# Nanobody design against a RelE family toxin

The target is a RelE family toxin from a Lactobacillales toxin-antitoxin system.

Target sequence: MEKPEFETYKRPNGHDEFDEWLQQLPIKDRAKLLQVITDTQDQGLLVAQRMTWVKKIASAKNVYELRSKVSSNIQRALYFHVKGPNVAVKFN

Starting nanobody, numbered sequentially along the chain: DVQLVESGGGLVQPGGSLRLSCAYSGSKSSQGFVDWYRQAPGKERELVAGITYSRFIGADSTNYADSVKGRFTISRDSAKNTVYLQMNSLKPEDTAVYYCNAADADYDDGYEYWGQGTQVTVSS

Predicted complex (target, then binder):
């Protein structure tokens, strides 16, 4: 099972901080980040690692980074695995 | 290449309503997203509202500038490749050229697209 299903982390009141952050990104950065997320889901984590879209954070257990780049602008979203391929995505 | 065409602008009295349309074509992305901006004479272009769809989100996600919350509603019709901005309770300070804005994601650099703009004038 190499194809993750990303999910956002919602507060008990329904607030989705990742979604709020995403909506504030410049539109090109937003488009690229969403494309990297969906391509990672479609192609799987091994491909994503090879393409440098994701990496493990060495200093923390079960913490990974998904990143996207438009010119010199880099967006980083931290995620961790929950059950099976499901993950929660946190903003940079 | 993405093409954007705005329509629906015009002259309206304070308190009136208008619906702007942004028709888009040529997107290479599976995401659907459009931001509306406006620019009044002598002022900087400002974000008014945005709408984003992606398989990851699974639904339309919207945001609004504080100055338009509760009065403007952004929505999307994917079958028609059109985003709407419903503008209610219009005020003279809403007078501006309104532009829709989109991007096409690319592996190297994305490209940003703007429509030609549509004039909205709120005057008695």
């Amino acid at each position: 099972m190499e194809k993750p299903e990303f999910e956002t982390y919602k507060r008990p009141n329904g607030h989705d901080e990742f979604d709020e952050w995403l909506q504030q990104l410049p539109i090109k950065d937003r488009a690229k980040l969403l494309q990297v997320i969906t391509d990672t889901q479609d192609q799987g984590l091994l491909v994503a690692q090879r393409m440098t879209w994701v990496k493990k954070i060495a200093s923390a257990k079960n913490v990974y980074e998904l990143r996207s780049k438009v010119s010199s602008n880099i967006q980083r979203a931290l995620y961790f695995h929950v059950k099976g391929p499901n993950v929660a995505v946190k903003f940079n | 290449d993405v093409q954007l065409v705005e329509s629906g602008g015009g002259l309206v009295q304070p308190g009136g309503s208008l619906r702007l349309s942004c028709a888009y074509s040529g997107s290479k992305s599976s995401q659907g997203f459009v931001d509306w901006y406006r620019q009044a004479p002598g002022k900087e272009r400002e974000l008014v509202a945005g709408i984003t769809y992606s398989r990851f989100i699974g639904a339309d996600s919207t945001n609004y500038a504080d100055s338009v919350k509760g009065r403007f509603t952004i929505s999307r019709d994917s079958a028609k490749n059109t985003v709407y901005l419903q503008m209610n309770s219009l005020k003279p300070e809403d007078t501006a050229v309104y532009y829709c804005n989109a991007a096409d994601a690319d592996y190297d650099d994305g490209y940003e697209y703007w429509g030609q703009g549509t004039q909205v004038t709120v005057s008695s």

All structures and effects described here are computed predictions, not measurements.

## CDR2 and CDR3 against the target helices

The first variant changes the binder's T to D at position 52, S to V at 54 and A to N at 105, and is predicted to diminish binding sharply. Originally, T52 hydrogen-bonds to target Q23 and R30, S54 rests on target L34, and A105 lies against target A31, K32 and Q35. The edited residues have no reliable modelled placement, leaving the cause open.

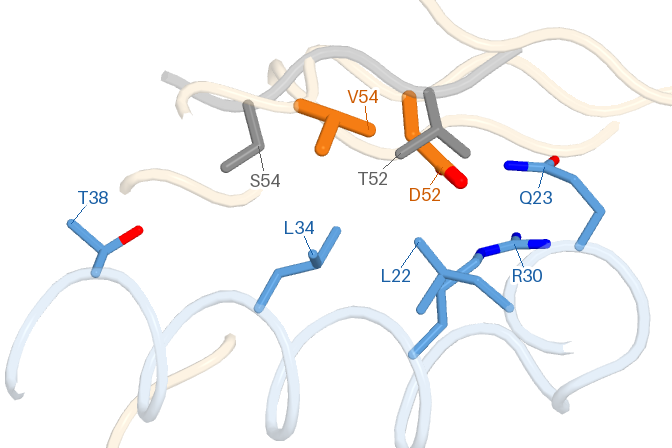
T to D at 52 and S to V at 54 near target Q23, R30 and L34, with old side chains gray, new ones orange and target residues blue. These views use one predicted model apiece and draw its polar contacts as dashes; some don't hold up in repeat predictions, and the text doesn't count them.

With N to L at position 101 and E to M at 112, the nanobody is expected to be a much weaker binder. Both original residues lean on target I27, and E112 also meets target K28. Losing an acid beside that lysine may matter, but the new pose is too uncertain to tell.

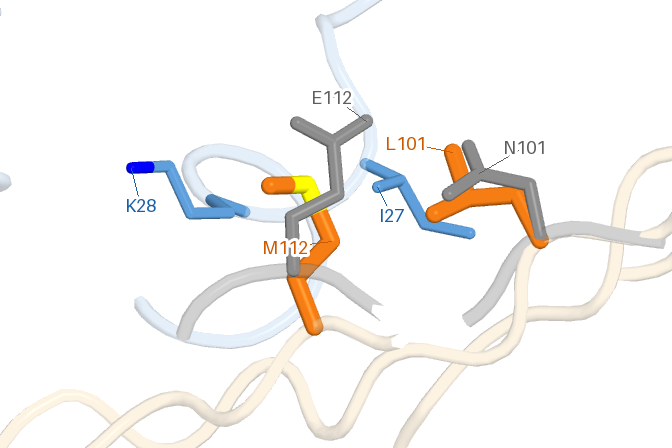
N to L at 101 and E to M at 112 by target I27 and K28, with the variant overlaid on the earlier pose.

Changing F to Y at position 56 and A to Q at 103 is predicted to destabilize the complex greatly. Binder F56 nestles among target F6, E7, T8, F18 and I37, while A103 sits against target I27 and K28. A hydroxyl in a mostly nonpolar patch, or extra bulk at 103, could interfere, though no dependable pose confirms either.

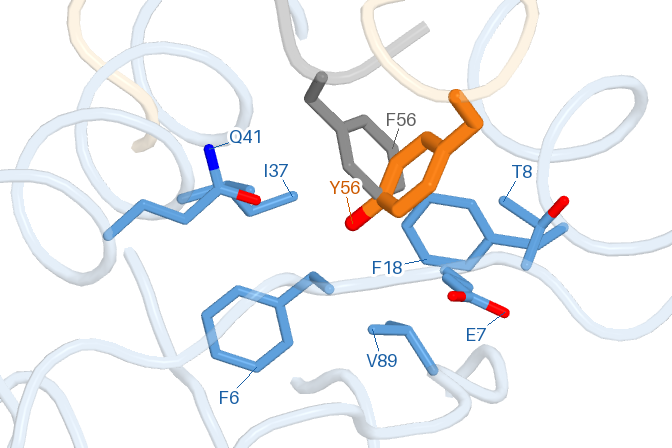
F to Y at 56 near target F6, T8, F18 and I37, with the variant overlaid on the earlier pose.

A to L at position 102 plus D to W at 108 gives a weaker predicted binder. Binder A102 only grazes target I27, and D108 grazes target K32 and K69. The larger replacements cannot be placed with confidence, and such light contacts do not explain the loss.

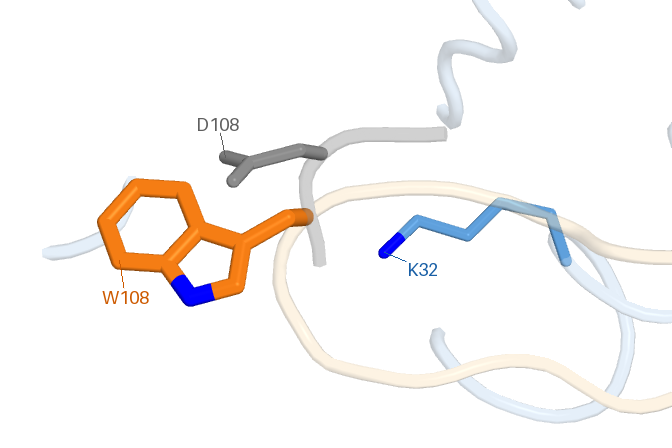
D to W at 108 near target K32.

## CDR1 and the surface around target I27

F to A at position 33, together with S to L at 54, is predicted to boost binding. Binder A33 keeps the ring's contact with target I27 but gives up A31. Binder L54 meets target L34 as the serine did, probably offering a better hydrophobic match. Either edit could be responsible, and both carry forward into the best design so far.

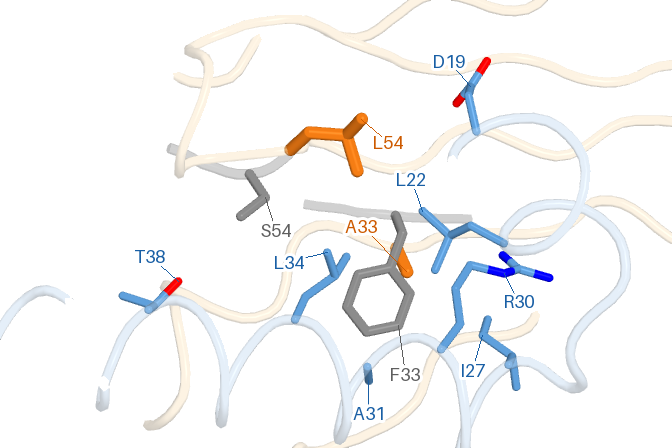
F to A at 33 and S to L at 54, with target I27, A31 and L34.

V to I at position 34 and D to E at 108 leave predicted binding about level. Either residue at 34 just brushes target I27. At 108, a backbone hydrogen bond to target K32 gives way to one with the backbone of target S71, apparently an even trade. Neither edit is kept.

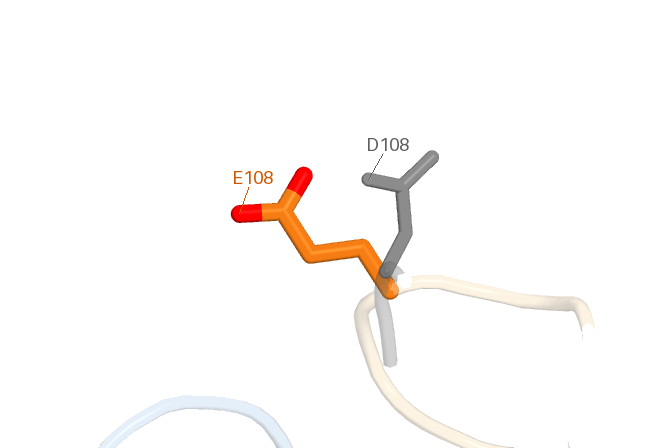
D to E at 108, with no target residue close enough to draw.

The next variant, N to E at position 101 with Y to F at 107, is expected to bind about as well as the best design so far. Binder E101 still rests on target I27, although E112 loses its contact there. Either ring at 107 only skims target K32, so the hydroxyl seems dispensable. These edits are also left behind.

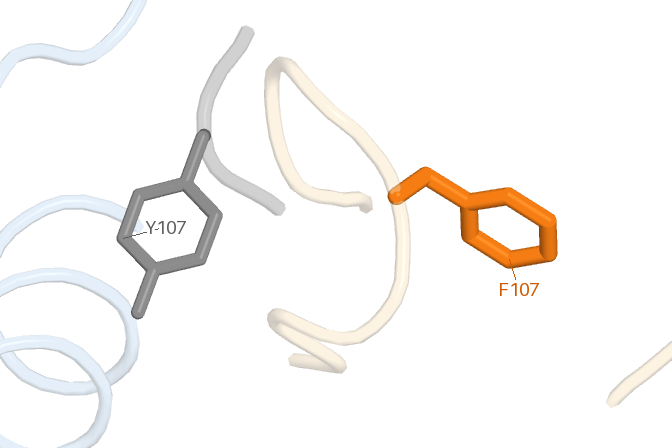
Y to F at 107, with the old binder overlaid on the new pose and no target residue near enough to draw.

Combining D to V at position 35, R to W at 55 and D to W at 106 is predicted to destabilize the complex. Valine loses binder D35's salt bridge to target R30 and its contact with I27. The nanobody adopts a different pose, with W55 against target F6, F18, L34, I37 and F91, and W106 against target Q43, V47, M51 and W53. This new hydrophobic contact may not make up for the lost charge pair.

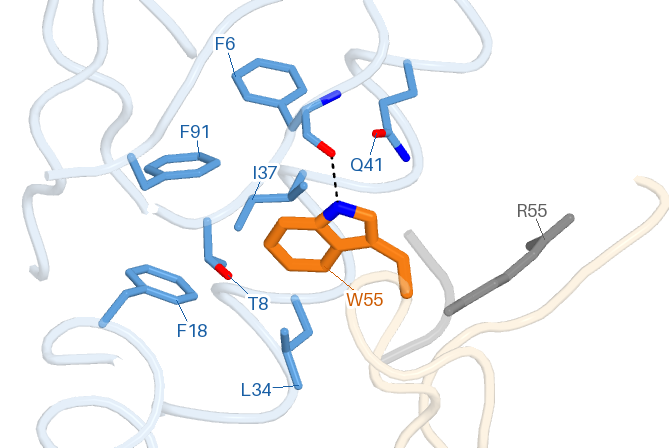
R to W at 55 among target F6, F18, L34, I37 and F91.

## The CDR2 tip and the patch around target F6

R to W at position 55, now paired with Y to L at 107, makes little difference to predicted binding. Where binder R55 rests on target T38, tryptophan hydrogen-bonds to it and also reaches I37 and Q41. Binder L54 and F56 lose target L34, perhaps cancelling the gain, and position 107 stays peripheral. The edits are not kept, but they suggest that W55 alone does not explain the previous loss.

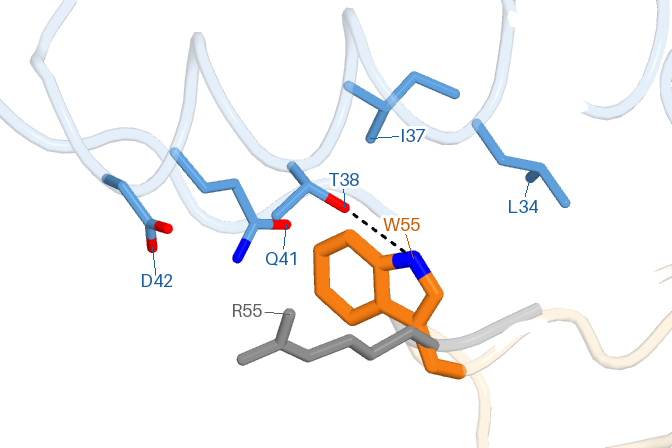
R to W at 55 beside target I37, T38 and Q41.

Replacing F with K at position 56 and I with N at 57 is predicted to diminish binding. Binder F56 covers target F6, T8, F18, L34 and I37, whereas lysine merely brushes Q41. Asparagine loses the light touch of I57 on target F6 and E7. Charged and polar groups probably suit this greasy surface poorly.

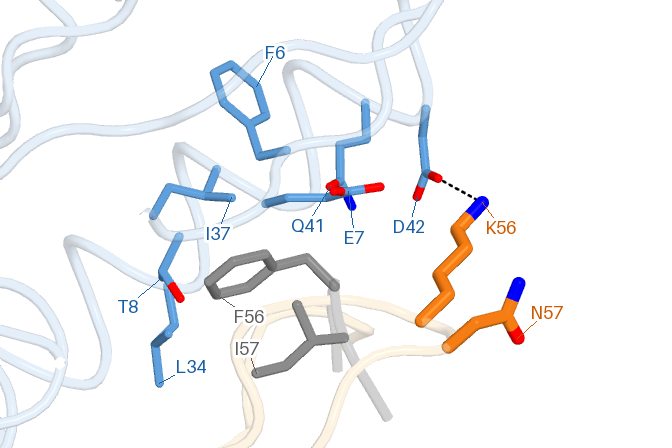
F to K at 56 and I to N at 57 near target F6, E7, I37 and Q41.

A far weaker binder is expected from F to H at position 56, A to V at 102 and D to H at 109. The more polar ring at 56 makes only glancing contact with target F6, T8 and D19. Binder H109 loses the aspartate's hydrogen bond to the backbone of target S71, while position 102 still just grazes target I27. Either histidine could account for the drop.

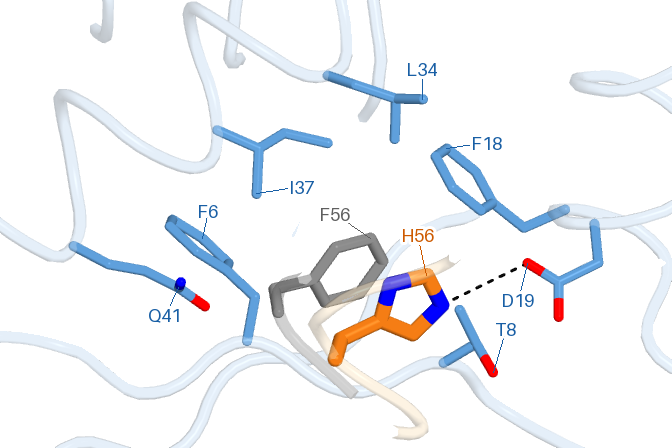
F to H at 56 near target F6, T8, F18 and D19.

With L to V at position 54, F to M at 56 and I to V at 57, the predicted stability of the complex is essentially unchanged. Binder M56 holds target F6, T8, F18 and I37, suggesting that a flexible nonpolar chain can stand in for the ring. Binder V54 leaves target L34, V57 skims target T8, and binder S61 loses its hydrogen bond to target Q23. The best design so far stays as it is.

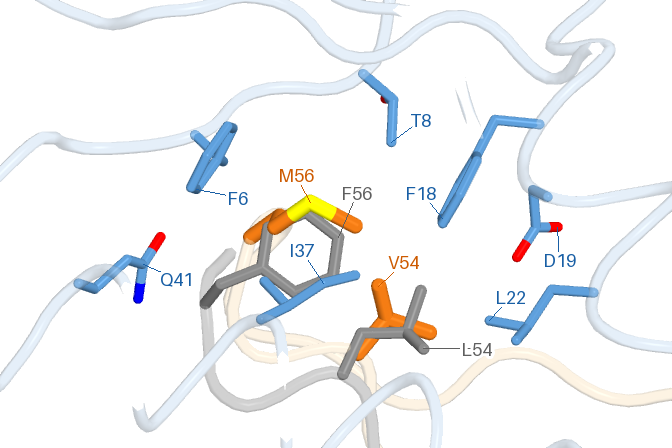
F to M at 56 and L to V at 54 near target F6, F18, L22 and I37.

## The CDR3 edge near target K28 and K32

D to T at position 106 with G to A at 110 is predicted to stabilize the complex. Binder D106 has no lasting contact, while threonine lightly touches target K32 and Q35. Binder G110 only brushes target K28, but alanine settles against K28 and V70, and binder Y107 gains target M51. The added methyl may fill a small gap or steady the loop, though the edits are not tested separately. Both carry forward.

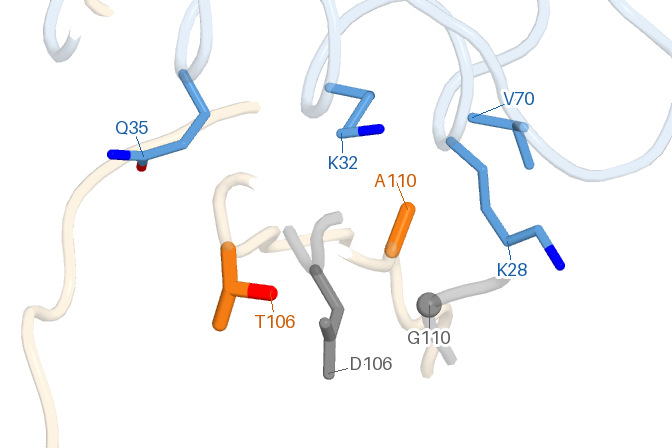
G to A at 110 and D to T at 106, with target K28, K32, Q35 and V70.

Y to W at position 53 and Y to K at 111 have no clear effect on predicted binding and are not retained. Either ring at 53 just reaches target L34, and lysine loses the faint contact of binder Y111 with target K28. Elsewhere, binder K28 and Q31 gain hydrogen bonds to target Q35 while binder R55 and F56 shed contacts, changes that may balance out.

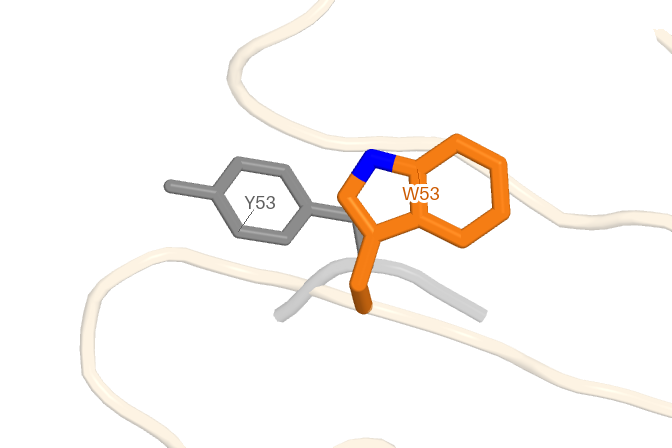
Y to W at 53, with no target residue within drawing range.

## CDR2 beside target Q23 and R30

The variant with T to Y at position 52, D to I at 104 and A to V at 105 is expected to be a weaker binder. Tyrosine trades the hydrogen bond to target Q23 for bonding to D19, and lies against L22, Q23, R30 and L34. Binder L54 and F56 lose target L34, so the ring may be displacing its neighbors. Binder I104 loses a slight contact with target A31, and V105 keeps alanine's partners.

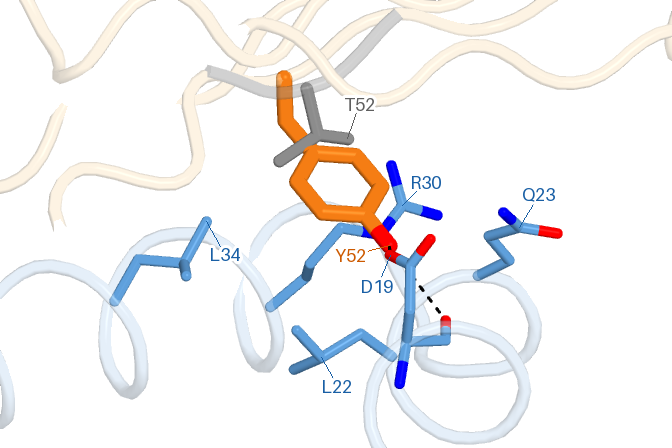
T to Y at 52 among target D19, L22, Q23, R30 and L34.

T to S at position 52, Y to I at 53 and Y to W at 111 are together predicted to boost binding, and all carry forward. Binder S52 hydrogen-bonds to target R30 instead of Q23, while I53 and W111 remain only lightly in touch with target L34 and K28, respectively. Binder F56 gains a backbone hydrogen bond to target Q41 but loses E7, F18 and L34. The smaller serine may let CDR2 settle differently, but the contacts do not single out a cause.

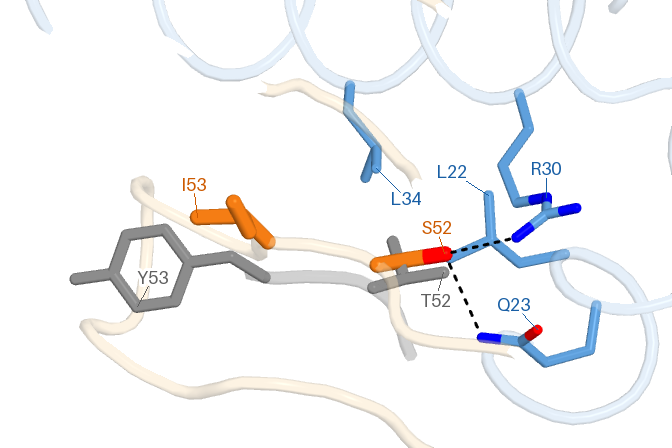
T to S at 52 and Y to I at 53 near target Q23, R30 and L34.

Changing S to N at position 52, F to I at 56 and A to I at 103 is predicted to destabilize the complex severely. Beforehand, binder S52 bonds to target R30, F56 lies on target F6, T8 and I37, and A103 fits against target I27 and K28. No trustworthy pose emerges. Crowding at 52 or 103, or a poor fit of the branched chain at 56, is plausible.

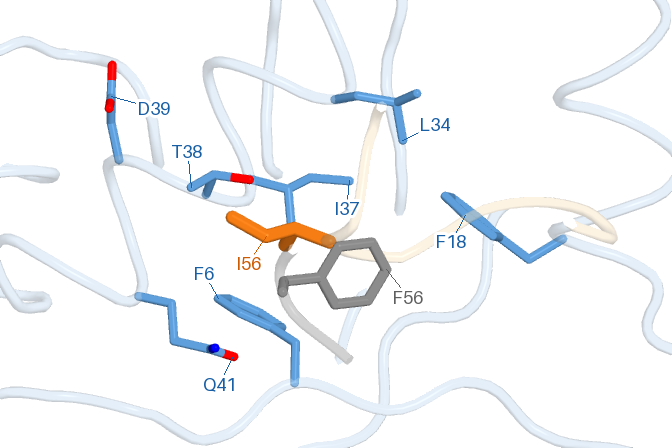
F to I at 56 near target F6, F18, I37 and Q41, with the variant overlaid on the earlier pose.

## The whole interface

The best design overall carries A33, S52, I53, L54, T106, A110 and W111. It is expected to be a much stronger binder than the starting nanobody, and its interface is modelled with confidence.

Final sequence: DVQLVESGGGLVQPGGSLRLSCAYSGSKSSQGAVDWYRQAPGKERELVAGISILRFIGADSTNYADSVKGRFTISRDSAKNTVYLQMNSLKPEDTAVYYCNAADATYDDAWEYWGQGTQVTVSS

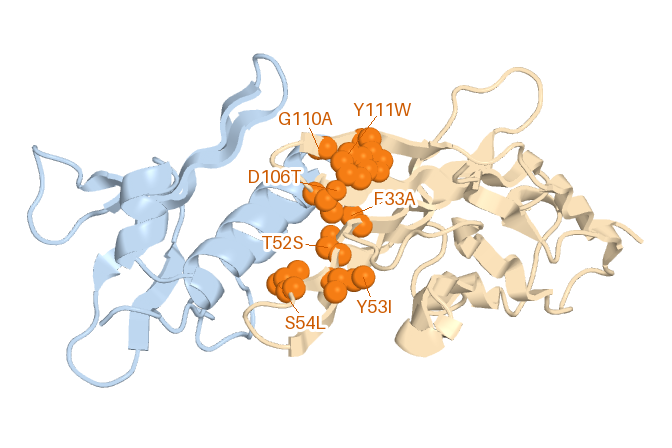
The final complex, with the target pale blue, the binder pale orange and side chains that differ from the start as orange spheres.

The predictions favor close coverage of target I27, which binder A33, D35, N101, A103 and E112 surround. They favor keeping the acids at 35 and 112, beside target R30 and K28, and small residues at 103, 105 and 110 along the helix bearing target K28, A31 and K32. In the framework, binder S61 hydrogen-bonds to target D19 and Q23, and N63 rests on Q23.

In CDR2, the modelled preference is for a small hydroxyl residue at 52 near target R30, an aliphatic one at 54 near target L34, and phenylalanine or methionine at 56 against target F6, T8 and I37. Positions 55 and 107 appear more tolerant.

Since the edits come in groups, these preferences are inferences. The predictions argue against polar, charged or beta-branched side chains at 56, anything larger than threonine at 52, added bulk at 103, and giving up the salt bridge between binder D35 and target R30.